Mutating a nanobody against a transglycosylase SLT domain

Our target was a transglycosylase SLT domain-containing protein from Gammaproteobacteria: MKKLLLTIALISTNASAFCFEEAGRVFDVNPKLLKAIAFTESSMNPSAFNDKNRNGTADYGLMQINSTWFERLEAKGISRDVVINDPCTNVFVGAWILAQNFETSGETWLSVGAYNAGYSNRTEKARQKYIGIVQTNLARLNE

Our starting binder was this nanobody: EVQLVESGGGVVQPGGSLRLSCVASRIFFLTPMMAWYRQTPGNQRDWLATITIVGITTYADSVKGRFTVSRDNAKNTVYLQMNSLRPEDTALYYCRDGLKDYWGQGTLVTVSS

The two are predicted to dock like this:
Amino acid sequence: MKKLLLTIALISTNASAFCFEEAGRVFDVNPKLLKAIAFTESSMNPSAFNDKNRNGTADYGLMQINSTWFERLEAKGISRDVVINDPCTNVFVGAWILAQNFETSGETWLSVGAYNAGYSNRTEKARQKYIGIVQTNLARLNE
Amino acid sequence: EVQLVESGGGVVQPGGSLRLSCVASRIFFLTPMMAWYRQTPGNQRDWLATITIVGITTYADSVKGRFTVSRDNAKNTVYLQMNSLRPEDTALYYCRDGLKDYWGQGTLVTVSS
Repeated sequence: MKKLLLTIALISTNASAFCFEEAGRVFDVNPKLLKAIAFTESSMNPSAFNDKNRNGTADYGLMQINSTWFERLEAKGISRDVVINDPCTNVFVGAWILAQNFETSGETWLSVGAYNAGYSNRTEKARQKYIGIVQTNLARLNE
Repeated sequence: EVQLVESGGGVVQPGGSLRLSCVASRIFFLTPMMAWYRQTPGNQRDWLATITIVGITTYADSVKGRFTVSRDNAKNTVYLQMNSLRPEDTALYYCRDGLKDYWGQGTLVTVSS
């Protein structure tokens, strides 16, 4: 019983240590939506890595931060190594990107879909598929 | 409406030390990525160090080993400990919340004999 409770607490602590609640508060984004995006992007794996993008970019961590952001982040004093290796920073940066989408196109599912697929007419099918997966993951978190 | 306020600047001899503080004006305001910069007349602000909300630090090569950034989240305060100061460290020192783009007003550090 106590050993099982410690294991459950450690799992909960690790999920809380990713800073979803804090990032949601700072950027006025629902923290459950951030978690749903992390499930969609990385299956909640803080070490997730994708180097298969056609344009030669890579995606890193819980929120799958694309390497095209690194120059702007470094100009803000946020090194790529921290974005890649610190799950809390990765989540904060993901929330910051999503908040920019909300500024561009409102608090809409278009803005959420644009996190992955952008706003191009060419990516409409990919955007709608992504939205559906995020909605499914969000529904599971609300149970 | 959030203000970042730097303090601890002053005049110090070469080889001396100073500790700067940066305090957010509103209690419970989160400052997730806090950075220190400095600016000399006629130049852009140079990044020095960053500390995350969980205490992970990064440093510019020019200050590694001499400067240490730390934070106290309960006080919503970030510190810059500056050791082995040189005349070239004379500047206006700023703190910044990098993701929210809030800047402090700056605190002047003068290193002279």

The site was largely helical. It combined a hydrophobic patch (V26, F27, I78, F92, W96) with the charged residues E22, R25, K76 and D86, and the nanobody met it with all three CDR loops. Numbering runs sequentially along each chain, not by an antibody scheme. Nothing here was measured: structures and binding outcomes alike were computed. Each mutant was compared with the parent, meaning the best design up to that point. Mutations always refer to the binder.

Mutant 1 was P32→E + L99→F. In CDR1, P32 had rested against the target's V26 and F92, while L99, in CDR3, lay among its F27, I78, F92 and W96. In our computational screen, the pair was predicted to weaken binding severely. No reliable complex emerged. A charge on a nonpolar surface or a bulkier ring could each have been responsible.

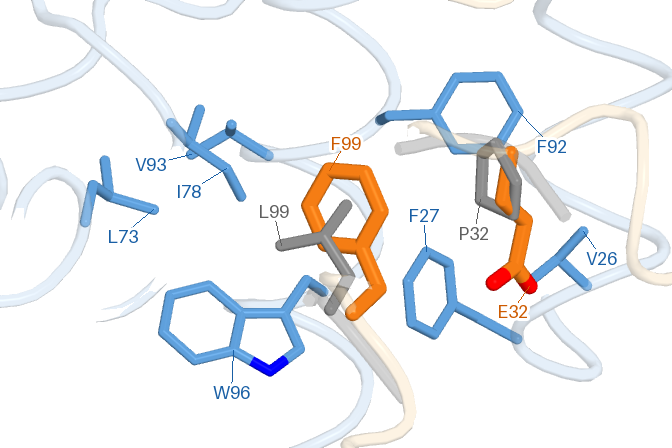
P32→E and L99→F near the target's V26, F27, I78, F92 and W96, with old side chains gray, new ones orange and target residues blue. Throughout, dashed lines are the polar contacts of just the one model drawn; the text follows the consensus of the predictions, so the two can differ.

Mutant 2 combined G98→E, where the glycine had only grazed the target's K76, with L99→F in the hydrophobic patch. The predicted outcome was a large loss. E98 made a backbone hydrogen bond to K76 and F99 additionally reached V93, but the binder's M33, V54 and R96 all gave up contacts. The larger side chains may have shifted the nanobody on its site.

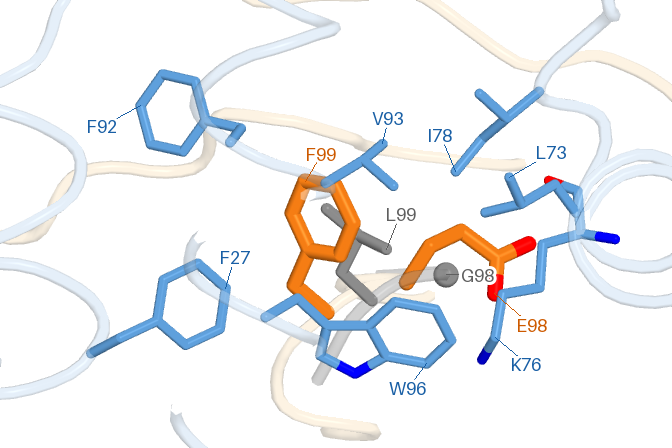
G98→E and L99→F with the target's F27, K76, I78, F92, V93 and W96.

Mutant 3 was L30→K + P32→F + T58→D + R96→Q. L30 had touched the target's E22, R25 and V26, P32 its V26 and F92, and T58 had skimmed G77, S79 and V82. R96 had lain against K76, hydrogen-bonded to the backbone of A75. With these mutations, the binder was modelled to grip far worse. Its placement was uncertain, and no single mutation could be blamed.

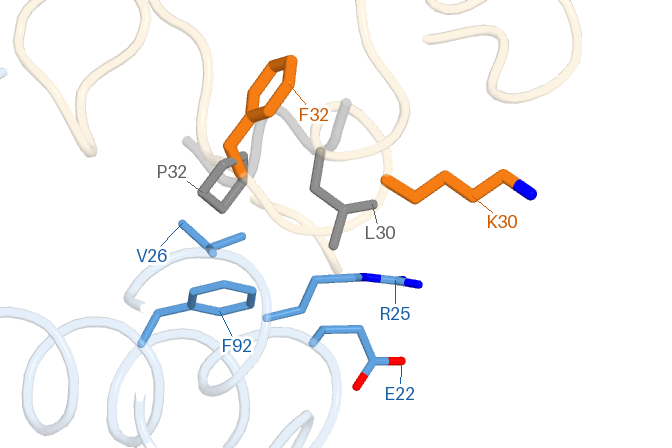
L30→K and P32→F, laid onto the parent's pose, with the target's E22, R25, V26 and F92.

Mutant 4, F28→S + F29→Y, changed two CDR1 residues with no lasting hold on the target. This variant showed improved predicted binding and became the parent. Neither new residue made steady contact, and P32 lost the target's V26, so the contacts did not explain the gain.

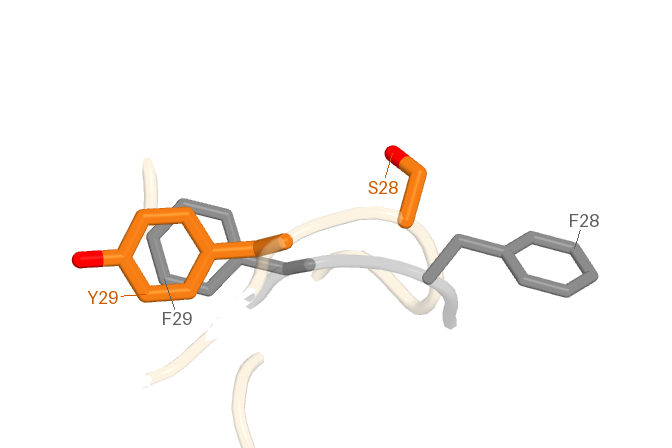
F28→S and F29→Y, with no target residue close enough to be drawn.

Mutant 5 was M33→L, at a CDR1 residue nestled against the target's I78, T89 and F92. The computed verdict was a probable wash, and the parent stayed. Leucine kept I78 and T89 but not F92, while P32 regained V26. A hydrophobic side chain of similar size could apparently do methionine's job.

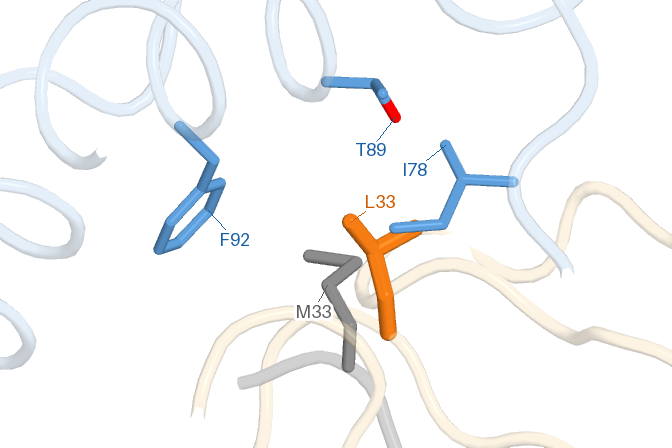
M33→L with the target's I78, T89 and F92.

Mutant 6 was R96→E, in CDR3. The arginine had bonded to the target's A75 backbone, but it also sat against K76, a like charge. Taken on its own, the mutation appeared to disfavor binding strongly in the prediction, and no dependable pose was found. Glutamate might seem the natural partner for lysine, but it cannot donate a hydrogen bond to a backbone carbonyl. It may also have repelled the binder's D101, which already formed a salt bridge with K76.

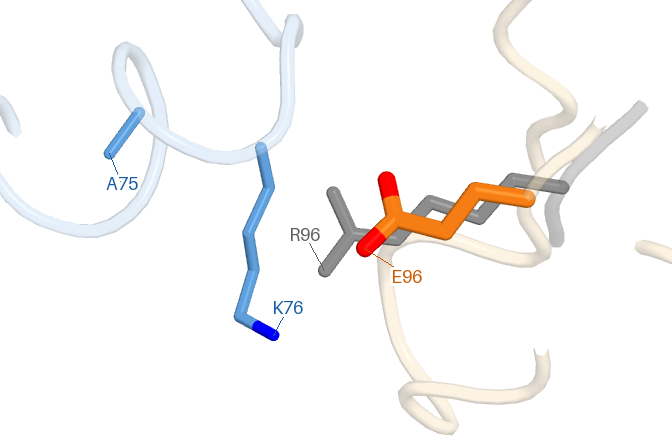
R96→E with the target's A75 and K76.

Mutant 7 was L30→Y + P32→F + T50→S + T52→M. L30 now only brushed the target's R25 and V26, and P32 leaned on F92. In CDR2, T50 hydrogen-bonded to the G77 backbone, and T52 lay at the fringe of V82, D86 and T89. The set was predicted to weaken binding sharply. The complex could not be modelled with confidence; crowding was plausible, since three side chains had grown.

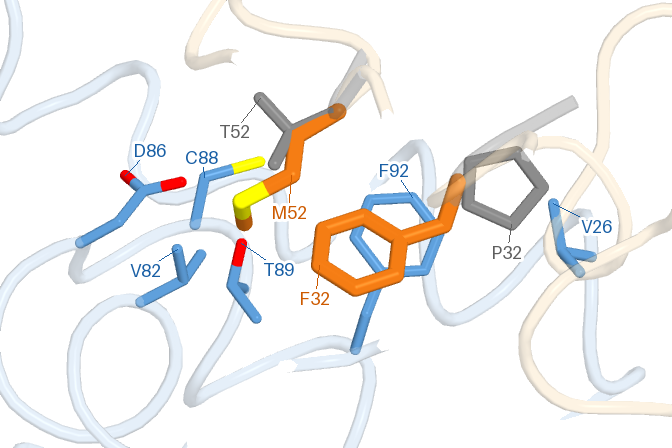
P32→F and T52→M, laid onto the parent's pose, with the target's V26, V82, D86, T89 and F92.

Mutant 8 was V54→T, at a CDR2 residue touching the target's C88. The predicted outcome was a gain, and this became the parent. Threonine kept that contact, and the binder's Y29 settled against R25. Threonine has nearly valine's shape but carries a hydroxyl, which may have suited the neighborhood of the target's D86, although no hydrogen bond appeared at this stage.

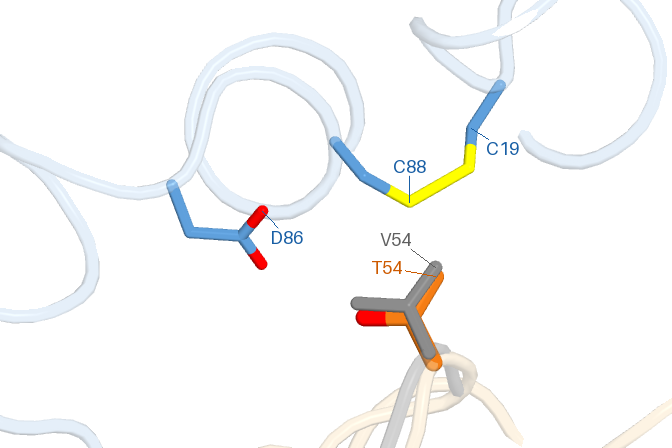
V54→T with the target's C19, D86 and C88.

Mutant 9 paired M33→N with I56→R. M33 had covered the target's I78, T89 and F92, and I56, in CDR2, had lain against D86. With this pair, the binder was expected to grip much worse. No convincing pose remained. Arginine could in principle have paired with D86, but a polar amide was probably a poor match for I78 and F92.

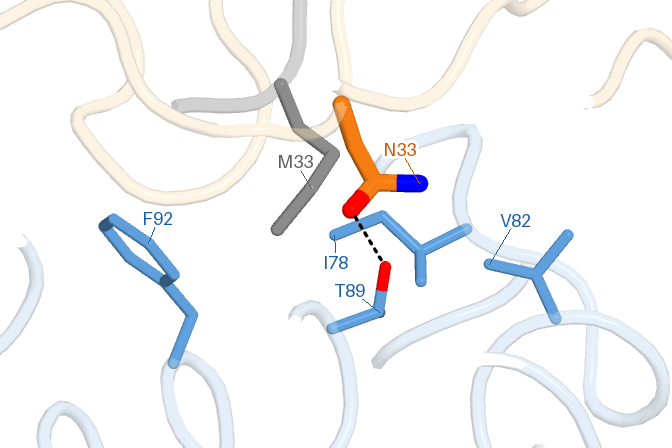
M33→N with the target's I78, V82, T89 and F92.

Mutant 10 changed only that methionine, M33→S, over the same I78, T89 and F92. The variant showed greatly reduced predicted binding. Serine scarcely reached I78, and the binder's framework residue W47 came away from the target's G77. Since leucine had been tolerated, this position seemed to need hydrophobic bulk.

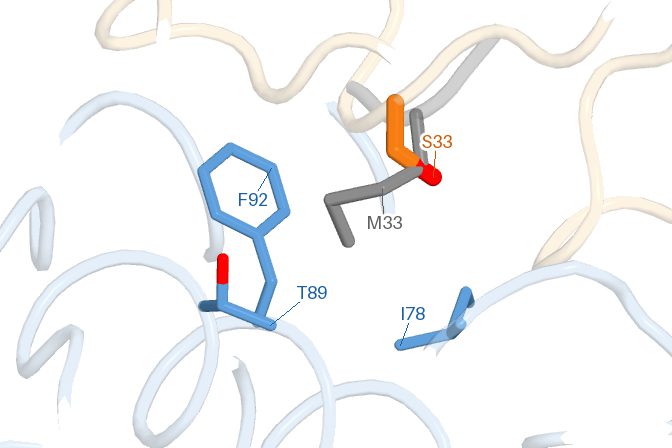
M33→S with the target's I78, T89 and F92.

Mutant 11 was S28→G + L99→Y. S28 had made glancing contact with the target's R25. L99 filled the hydrophobic patch and by now made a backbone hydrogen bond to W96. The computed verdict was a probable large impairment. G28 made no steady contact. Y99 reached V93 but lost the hydrogen bond, while Y29 left R25 and V26, and M33 left T89. As in mutant 2, a ring at 99 came with losses elsewhere, suggesting a poor fit, though the glycine may have contributed.

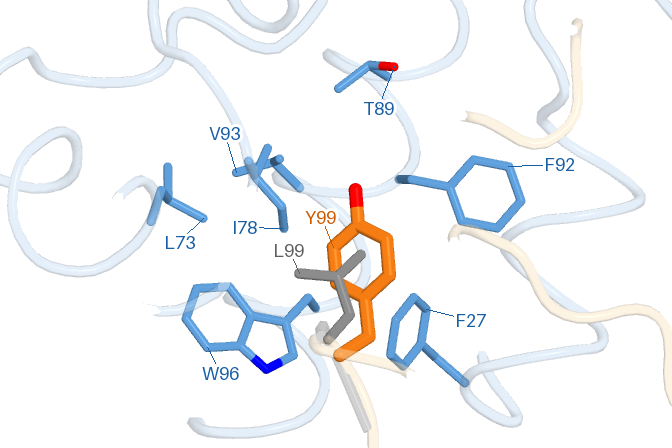
L99→Y with the target's F27, I78, F92, V93 and W96.

Mutant 12 was T54→K + R96→Y + L99→A + D101→M. The old residues had supplied, respectively, the contact with the target's C88, the bond to A75, the filling of the hydrophobic patch and the salt bridge to K76. Taken together, these mutations appeared to disfavor modelled binding heavily. The pose was unreliable, probably because several anchors went at once.

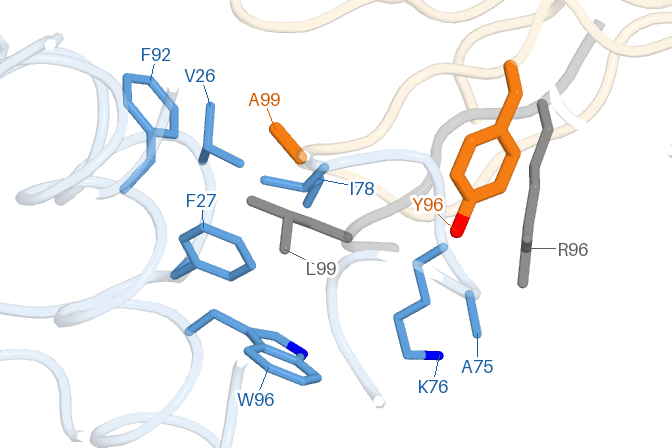
R96→Y and L99→A with the target's F27, A75, K76, I78, F92 and W96.

Mutant 13 was Y29→M + T52→V + I53→G + I56→E. Y29 had rested on the target's R25 and V26. In CDR2, T52 was at the margin of V82, D86 and T89, I53 touched F92, and I56 touched D86. Our screen predicted much weaker binding, with no trustworthy complex. Stripping the side chain from 53 and placing an acid beside D86 were both plausible causes.

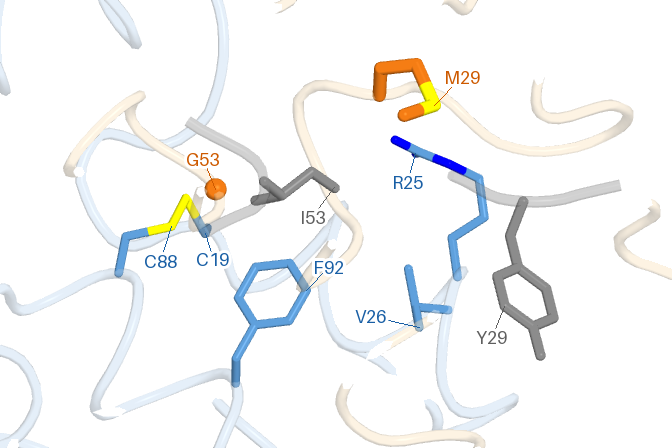
Y29→M and I53→G with the target's C19, R25, V26, C88 and F92.

Mutant 14 was Y29→F + I53→L + I56→V + G98→T. The old residues had met the target at R25 and V26, at F92, at D86 and, faintly, at K76, respectively. The predicted outcome was a loss. L53 added E22 and C88, V56 eased off D86, and T98 made a backbone hydrogen bond to K76 and touched I78. However, F29 had no steady contact and M33 lost I78, which may have outweighed the additions.

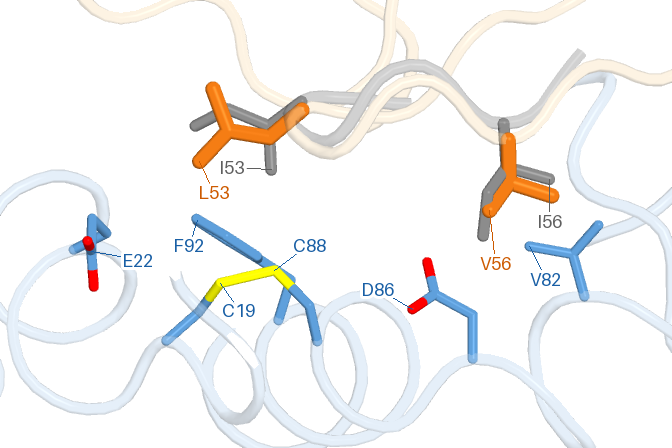
I53→L and I56→V with the target's C19, E22, V82, D86, C88 and F92.

Mutant 15 was L30→V + I53→Y + I56→V + G98→S. L30 had hardly reached the target's V26; I53 touched F92, I56 touched D86, and G98 grazed K76. With this set, the binder was predicted to grip better, and it became the parent. Y53 spread across C19, E22, C88 and F92. S98 touched I78 and hydrogen-bonded to K76 through both backbone and side chain. V30 and V56 made only light contact, and M33 lost F92. The broad ring and small hydroxyl were the likeliest contributors, but neither was introduced alone.

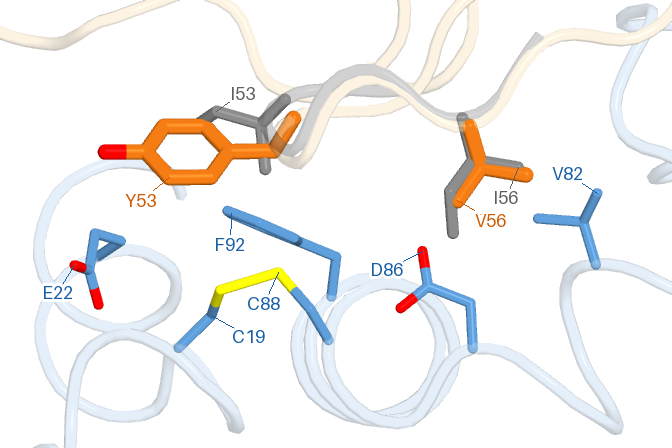
I53→Y and I56→V with the target's C19, E22, V82, D86, C88 and F92.

Mutant 16 was S98→Q, at the serine that bonded to the target's K76 and lay against both K76 and I78. The variant showed reduced predicted binding. Glutamine kept the hydrogen bonds but no longer fitted snugly against K76. The binder's R96 lost its hold on A75 and K76, and T50 its close fit against G77, so the longer side chain probably displaced nearby anchors.

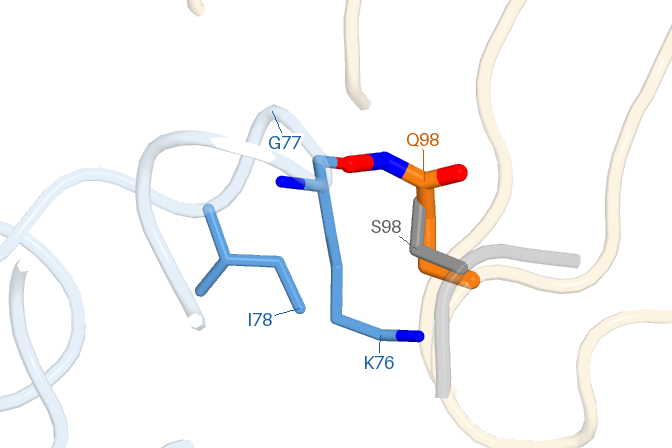
S98→Q with the target's K76, G77 and I78.

The best design overall was mutant 15, carrying F28→S + F29→Y + L30→V + I53→Y + V54→T + I56→V + G98→S. It was predicted to bind far better than the start, with a confidently modelled interface in which T52 and T54 both hydrogen-bonded to the target's D86.

Its sequence was: EVQLVESGGGVVQPGGSLRLSCVASRISYVTPMMAWYRQTPGNQRDWLATITYTGVTTYADSVKGRFTVSRDNAKNTVYLQMNSLRPEDTALYYCRDSLKDYWGQGTLVTVSS

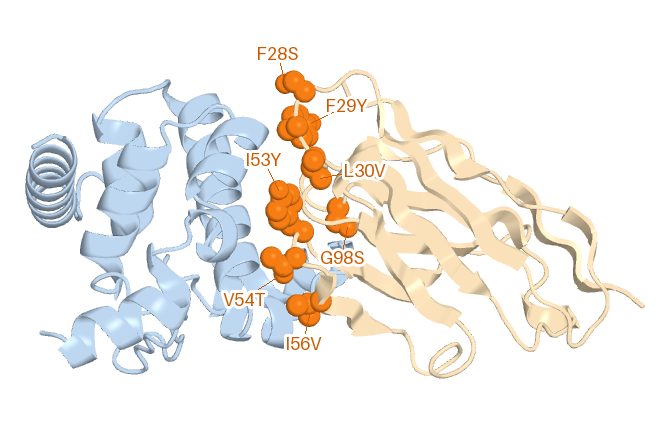
The whole final complex, with the target pale blue, the binder pale orange and side chains that differ from the start as orange spheres.

So what did this target want? The predictions favored medium-sized hydrophobic side chains on its nonpolar patch: leucine at binder position 99, methionine or leucine at 33, and proline retained at 32. Around the target's K76 and G77, they favored arginine at 96 and a small serine at 98, alongside the D101 salt bridge and the T50 hydrogen bond, while K100 held the V26 backbone. Toward C88 and D86, they favored threonine at 54. Tyrosines at 53, reaching C19 and F92, and at 29, against R25 and V26, belonged to favorable combinations.

The clearest things to avoid, by these predictions, were a small polar residue at 33, an acid at 96 and a long side chain at 98. Rings at 32 or 99 and charges at 32 or 56 also fared badly, though only in combination with other mutations.